Variants of a minibinder against an Acinetobacter PH domain-containing protein

The target was a PH domain-containing protein from Acinetobacter.

Target sequence: MALNLSKIKAEASEDKKLEEITAENHKKITDGVAKHRKDLKEWFISLFPGENIESDYVETSVLFDGDWKVTLALQLMTKAPEGNLVQVNTKANFMFKKTKNERIIASAAFIDETDYLNLEPESKDYKYSYTVQDQTKYFTFAELEQFVQYVIDK

Starting binder sequence: MTKFEKALKKFKKKAKKKGYTKIDVLVFKQFLDTLEMIFKDDPEDSPIYGVLIKTPDEKYFIALNNTKEKQEKEAKEAKENGNQVLFTFVV

Predicted structure:
Amino acid sequence: MALNLSKIKAEASEDKKLEEITAENHKKITDGVAKHRKDLKEWFISLFPGENIESDYVETSVLFDGDWKVTLALQLMTKAPEGNLVQVNTKANFMFKKTKNERIIASAAFIDETDYLNLEPESKDYKYSYTVQDQTKYFTFAELEQFVQYVIDK
Amino acid sequence: MTKFEKALKKFKKKAKKKGYTKIDVLVFKQFLDTLEMIFKDDPEDSPIYGVLIKTPDEKYFIALNNTKEKQEKEAKEAKENGNQVLFTFVV
Repeated sequence: MALNLSKIKAEASEDKKLEEITAENHKKITDGVAKHRKDLKEWFISLFPGENIESDYVETSVLFDGDWKVTLALQLMTKAPEGNLVQVNTKANFMFKKTKNERIIASAAFIDETDYLNLEPESKDYKYSYTVQDQTKYFTFAELEQFVQYVIDK
Repeated sequence: MTKFEKALKKFKKKAKKKGYTKIDVLVFKQFLDTLEMIFKDDPEDSPIYGVLIKTPDEKYFIALNNTKEKQEKEAKEAKENGNQVLFTFVV
């Protein structure tokens, strides 16, 4: 009189399959966000050849005389996951700011809208939103330089 | 045990004591995994001071600071803005 174990083994197999999908998505998002932040930093530095740069995990700043700075400030944000896949979507939010003596003179802040799960590994096809006065507009990585210029000119 | 594993272990203890959700813990773990990846690409010798913040509409932020004083300021401002400070940590 042998026990029938087919149901419990099928349930265990489905649990393992879900765990593997969740781990794959987590890795894609984690790798994608880390690469995105690196690409932003490298791109930002490239806009200021020959200038004095200070950088750490939170900010990359270009230093000018008189304690003027132009800064890329990086953040991490996410929303609580929903649905059958327990997935946490970290976002590479950031801002540009101009400061004098540590006071913000101008800034522009961006929400990361990138779909990391469908992003090719070497792609820089990052997407952003920017909201002013309850109007939200969408931009790509290639379109960010104008906002650095905007901040500098304020 | 890495500094990121230590931070997660400390938060798991606090979360159990405070009754924080499974999602709160998973979010912090994902943030720590991301920070670890970032730190590998851009090494930093000095401690980084973090604040894990949760908004009323279930958004999560980590504010990273180079000093404890800035960390304390970020935590205070988060509370003043109506957000919950889930954890402060150092990595």

Every structure and every effect on binding described here was predicted by computation, not measured.

The first variant carried L64R, in the binder's second strand, where leucine had rested against target V58. The mutation was expected to reduce affinity and was dropped. No reliable bound arrangement emerged, so the reason could only be inferred: a long, charged side chain probably suited this nonpolar spot poorly.

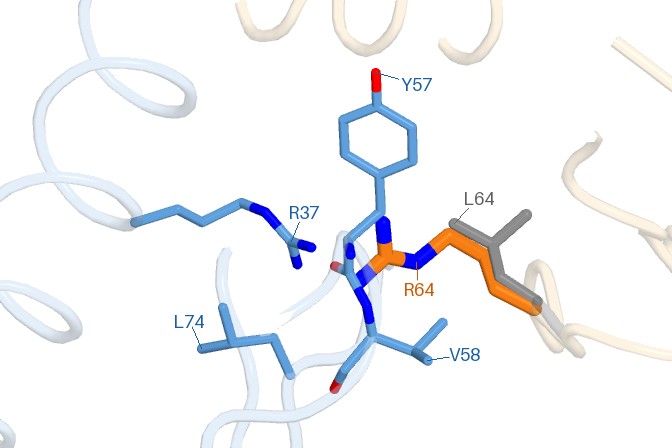
L64R overlaid on the earlier design's pose, with the old side chain in gray, the new one in orange, and target R37, Y57, V58 and L74 in blue. Dashes in these pictures mark polar contacts in a single prediction; the text counts only contacts that most of the models share.

D33L/I62W changed both the second helix, where D33 had hydrogen-bonded to target H26, and the second strand, where I62 had paired its backbone with that of target L76. Together the mutations were expected to reduce affinity, and neither was kept. The binder could not be placed with confidence. Losing a polar partner for the histidine or crowding the strand with tryptophan could each have been responsible.

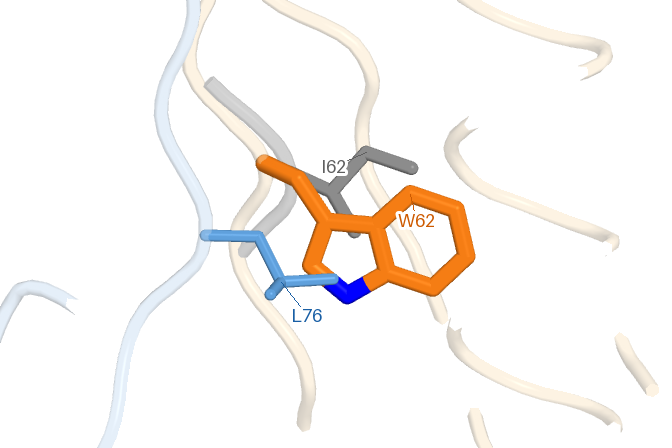
I62W beside target L76, overlaid on the earlier design's pose.

Q30F replaced a second-helix glutamine that lay against target H26 and V88 and hydrogen-bonded to the V88 backbone. Reduced affinity was expected, so the starting design stayed. The variant's pose was uncertain, but phenylalanine has no polar group, which may have mattered beside a histidine and an accessible backbone.

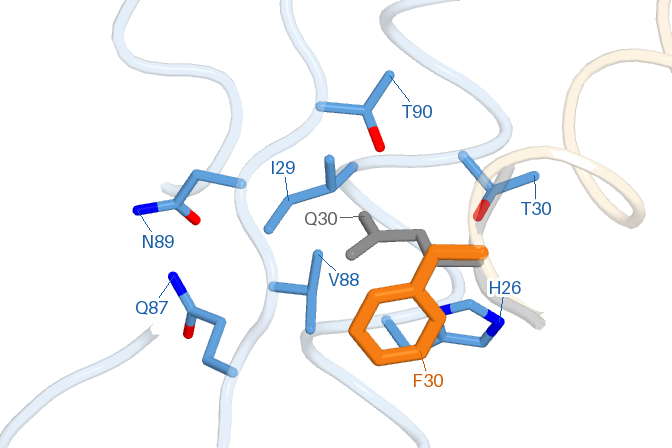
Q30F overlaid on the earlier design's pose, near target H26, T30, V88 and T90.

Q30I/K59H altered the same glutamine along with a second-strand lysine that only grazed target T78. This pair was expected to reduce affinity and was set aside. Again there was no dependable pose. Isoleucine also removed the polar group at binder position 30, although its effect could not be separated from that of K59H.

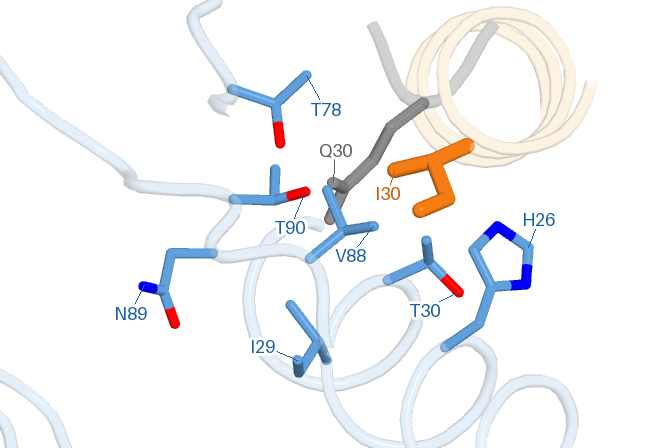
Q30I among target H26, I29, T30, V88 and T90.

In Q30Y/D41E, the glutamine changed together with a second-helix aspartate that had no lasting contact with the target. The combination was expected to enhance affinity and became the best design so far. Binder Y30 kept the packing against target H26 and V88 without the backbone hydrogen bond, while binder E41 formed a salt bridge with target K38. Glutamate's extra reach may have helped, and tyrosine's hydroxyl may have made a ring acceptable at position 30, but this variant did not isolate either mutation.

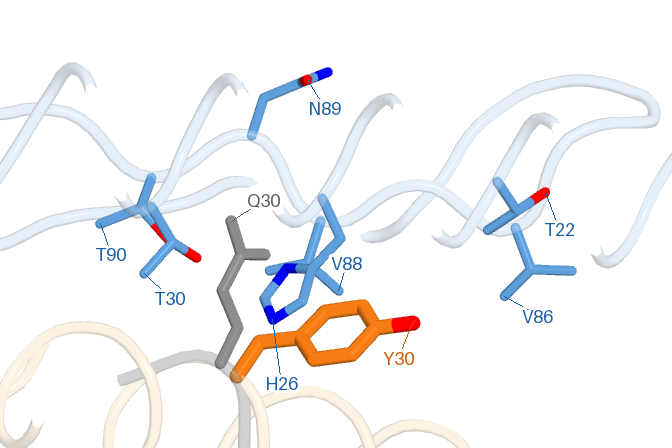
Q30Y with target T22, H26, T30, V86 and V88.

L26F/F31M was built on that design. Within the second helix, L26 had touched target V88, and F31 had spread across target L76, M77, T78 and T90. The variant was expected to reduce affinity and was discarded. Binder F26 met target V86 instead, and M31 reached only target M77 and T78. Nearby, binder D33 lost its hydrogen bond, and T34 traded target V33 and L76 for T90. The broad ring at position 31 may have helped seat the helix, though added bulk at 26 could also have shifted it.

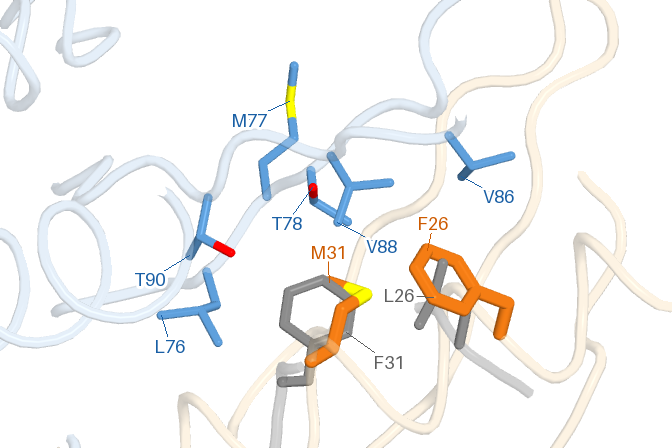
L26F/F31M facing target L76, M77, T78, V86, V88 and T90.

I62L swapped one isomer for another at the strand position whose backbone paired with target L76. This was expected to enhance affinity, and it was carried forward. Leucine preserved the backbone hydrogen bond and also packed against target L76. Moving the branch point one carbon farther from the backbone probably let the side chain fit its neighbour more closely.

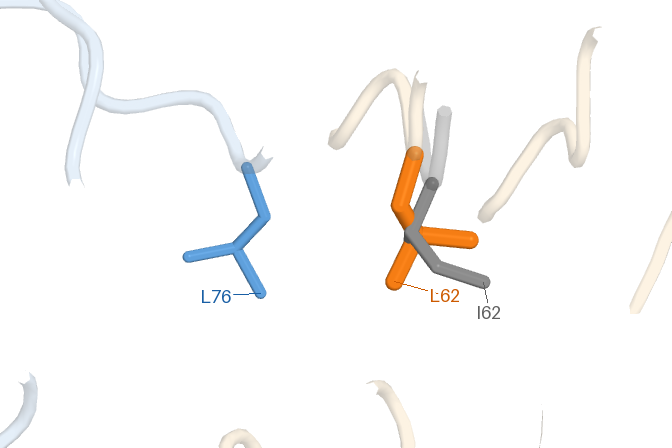
I62L next to target L76.

F39K put lysine in place of a second-helix phenylalanine that leaned on target Y57. It was expected to enhance affinity greatly and joined the best design so far. The lysine still lay against Y57, and contacts appeared elsewhere: binder V27 with target V88, binder T34 with target T90, and binder E41 with target A34. Lysine can lay its methylene groups along a ring while keeping its charge in water, and its flexibility may have let the helix settle. The local contact alone did not explain so large a gain.

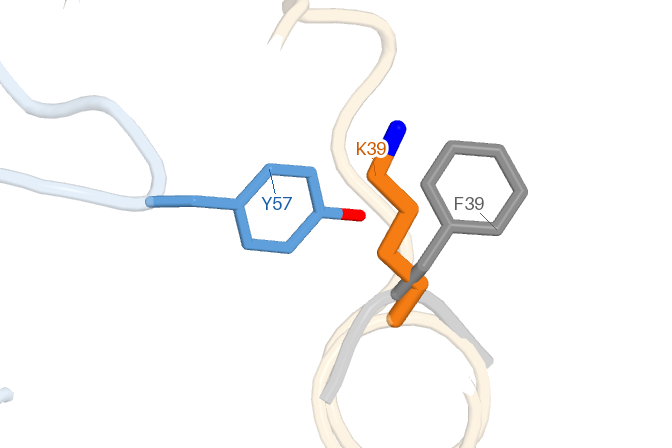
F39K beside target Y57.

Y30Q restored the original glutamine where tyrosine had been touching target H26 and V88. Affinity was expected to stay about the same, and tyrosine was retained. Glutamine touched the same residues and hydrogen-bonded to H26, while binder T34 and L64 lost contact with target T90 and Q75, respectively. The tie hinted that D41E had driven the earlier joint gain, although the surrounding design had since changed.

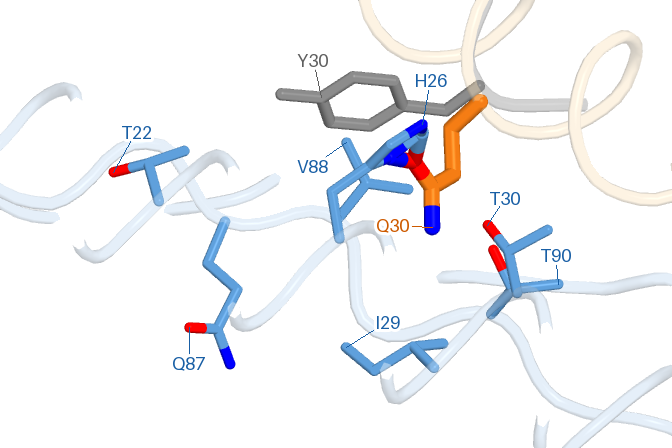
Y30Q near target H26, I29, T30, V88 and T90.

L64Q changed the strand leucine, which by then nestled against target V58, L74 and Q75. A large reduction in affinity was expected, so leucine stayed. Glutamine hydrogen-bonded to target R37 and touched L76, but gave up the leucine's contacts, and the interactions of binder E41 and D42 rearranged. The new polar bonds apparently did not make up for the lost hydrophobic packing, in keeping with the arginine result.

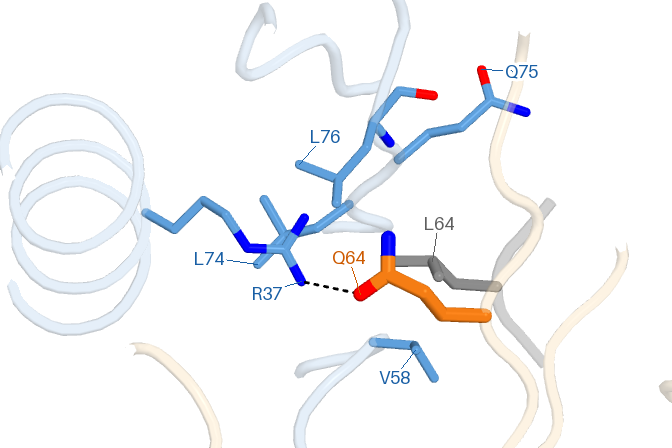
L64Q among target R37, V58, L74, Q75 and L76.

L62R introduced a charge where leucine had supplied both backbone pairing and packing with target L76. The mutation was expected to reduce affinity sharply and was rejected. No trustworthy pose was obtained. Arginine's charged end would probably have been costly to bury against the target's leucine.

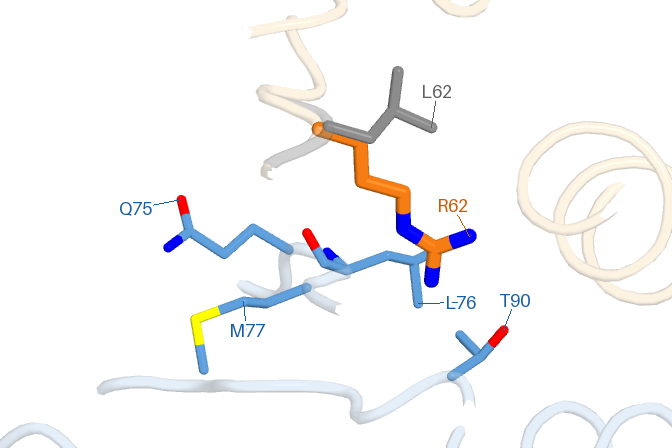
L62R overlaid on the earlier design's pose, with target Q75, L76, M77 and T90.

E41M replaced the glutamate that now lay along target A34, K35 and K38, with a backbone hydrogen bond to K38. It was expected to leave affinity essentially unchanged and was not adopted. Methionine kept that bond and touched target D31, A34 and K35, although binder V27, T34 and L35 lost some packing. Reach therefore seemed more important than negative charge at this position.

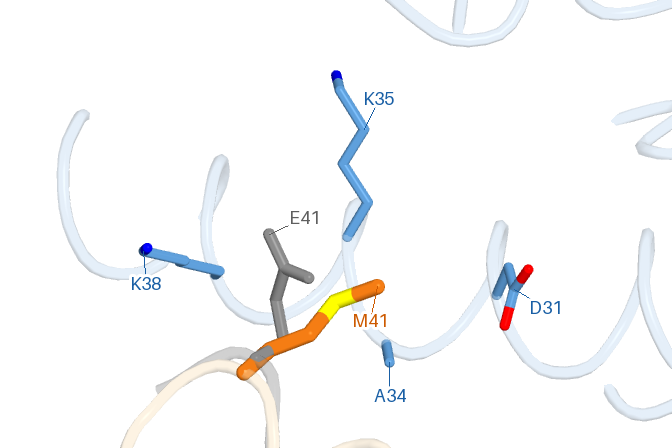
E41M alongside target D31, A34, K35 and K38.

E58G/L64Q combined the glutamine substitution at binder L64 with removal of a second-strand side chain that merely brushed target K79 and A80. The pair was expected to reduce affinity substantially and was dropped. Binder G58 made a backbone hydrogen bond with target A80, while Q64 bonded to target R37 and touched V58 and L76. Since L64Q alone had fared similarly, it could account for the loss, and the glycine did not rescue it.

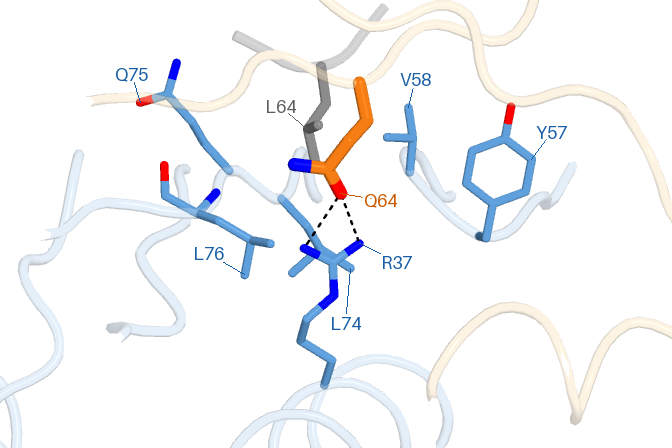
L64Q with target R37, Y57, V58, L74, Q75 and L76.

With L62F, an aromatic ring took the place of the leucine paired with target L76. Expected affinity was reduced, leaving the best design so far unchanged. Phenylalanine still touched L76, but the backbone hydrogen bond disappeared, as did some packing by binder T34 and E41. The ring may have been too bulky for close strand pairing, which would also fit the earlier tryptophan-containing variant.

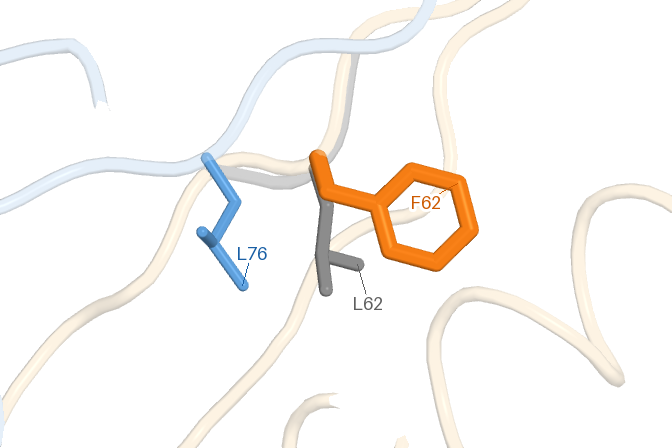
L62F against target L76.

D33N turned an acid into an amide at the helix position that touched and hydrogen-bonded to target H26. Small as it was, the change was expected to reduce affinity markedly, and aspartate was kept. Asparagine lost the histidine and only skimmed target T30, while binder E41 lost its packing along the target helix. The interaction with the histidine probably depended on the carboxylate, a stronger hydrogen-bond acceptor than an amide.

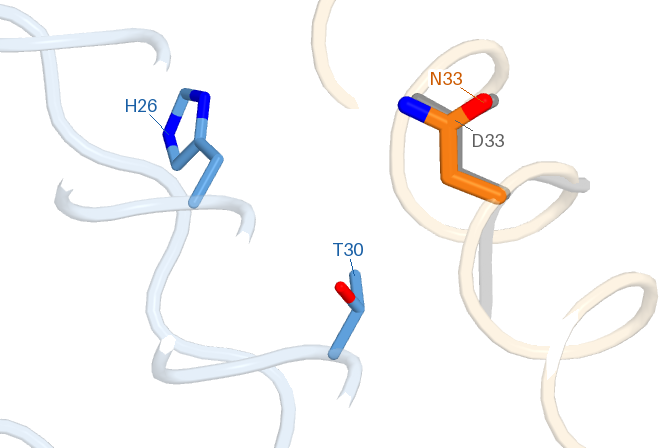
D33N near target H26 and T30.

L35K substituted lysine for a second-helix leucine in contact with target L76. It was expected to reduce affinity severely and was not retained. The complex could not be modelled reliably. Target L76 had been surrounded by binder F31, T34, L35 and L62, so a lysine here probably brought charge into a largely nonpolar cluster.

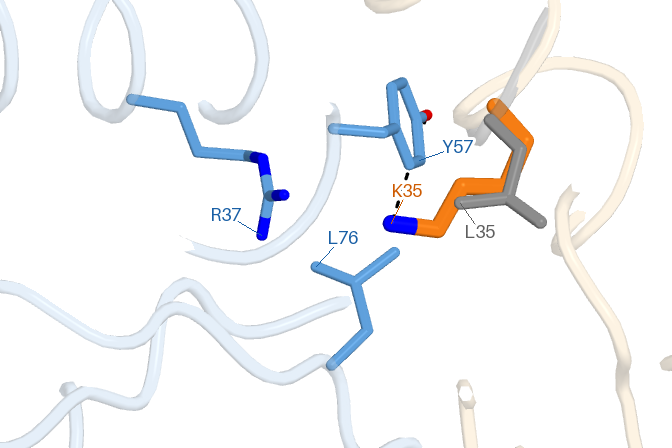
L35K with target R37, Y57 and L76.

K40E/F61Q changed a second-helix lysine with no persistent target contact and a second-strand phenylalanine that rested on target M77. This variant was expected to reduce affinity greatly and was set aside. Binder E40 also made no steady contact, and Q61 scarcely reached target L76 and M77. Among other losses, binder D42 gave up its salt bridge to target R37. Removing the ring was a plausible cause, but reversing a charge next to the binder's acidic E41 and D42 may have contributed too.

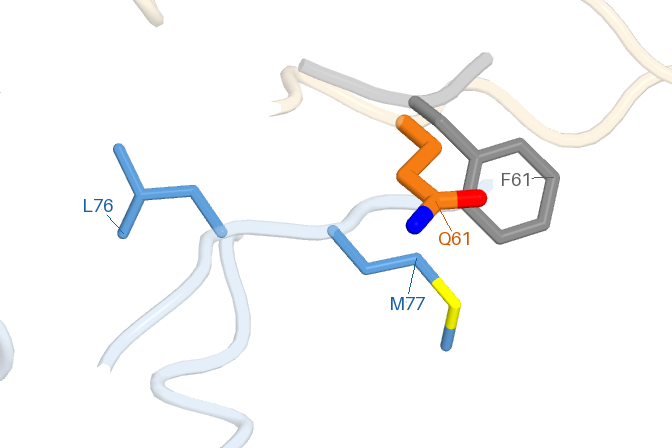
F61Q beside target L76 and M77.

The best design overall carried Q30Y/F39K/D41E/I62L, which together were expected to enhance affinity greatly over the start, and its interface was predicted with confidence.

Final binder sequence: MTKFEKALKKFKKKAKKKGYTKIDVLVFKYFLDTLEMIKKEDPEDSPIYGVLIKTPDEKYFLALNNTKEKQEKEAKEAKENGNQVLFTFVV

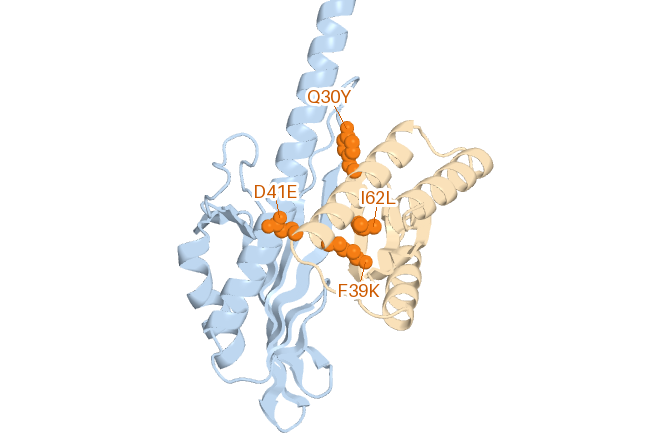
The whole final complex, with the target in pale blue, the binder in pale orange, and the side chains of Q30Y/F39K/D41E/I62L as orange spheres.

For this target, the predictions favored a binder whose second strand paired through Y60 and L62 with the backbone of target T78 and L76, while its second helix covered the adjoining surface. The centre called for well-fitted hydrophobic side chains. Leucine was preferred at binder positions 35, 62 and 64, and phenylalanine appeared useful at 31 and 61, though those rings were changed only in double mutants.

Around that centre, the predictions favored aspartate at binder position 33 facing target H26, and lysine over phenylalanine at 39 against target Y57. Tyrosine and glutamine served about equally at binder position 30, as did glutamate and methionine at 41. The binder's loop residues D42 and E44 formed modelled salt bridges with the basic patch of target R37 and K41, but were never varied. The predictions argued against positive charge at binder positions 35, 62 and 64, an amide at 33 or 64, a bulky ring at 62, and a wholly nonpolar side chain at 30.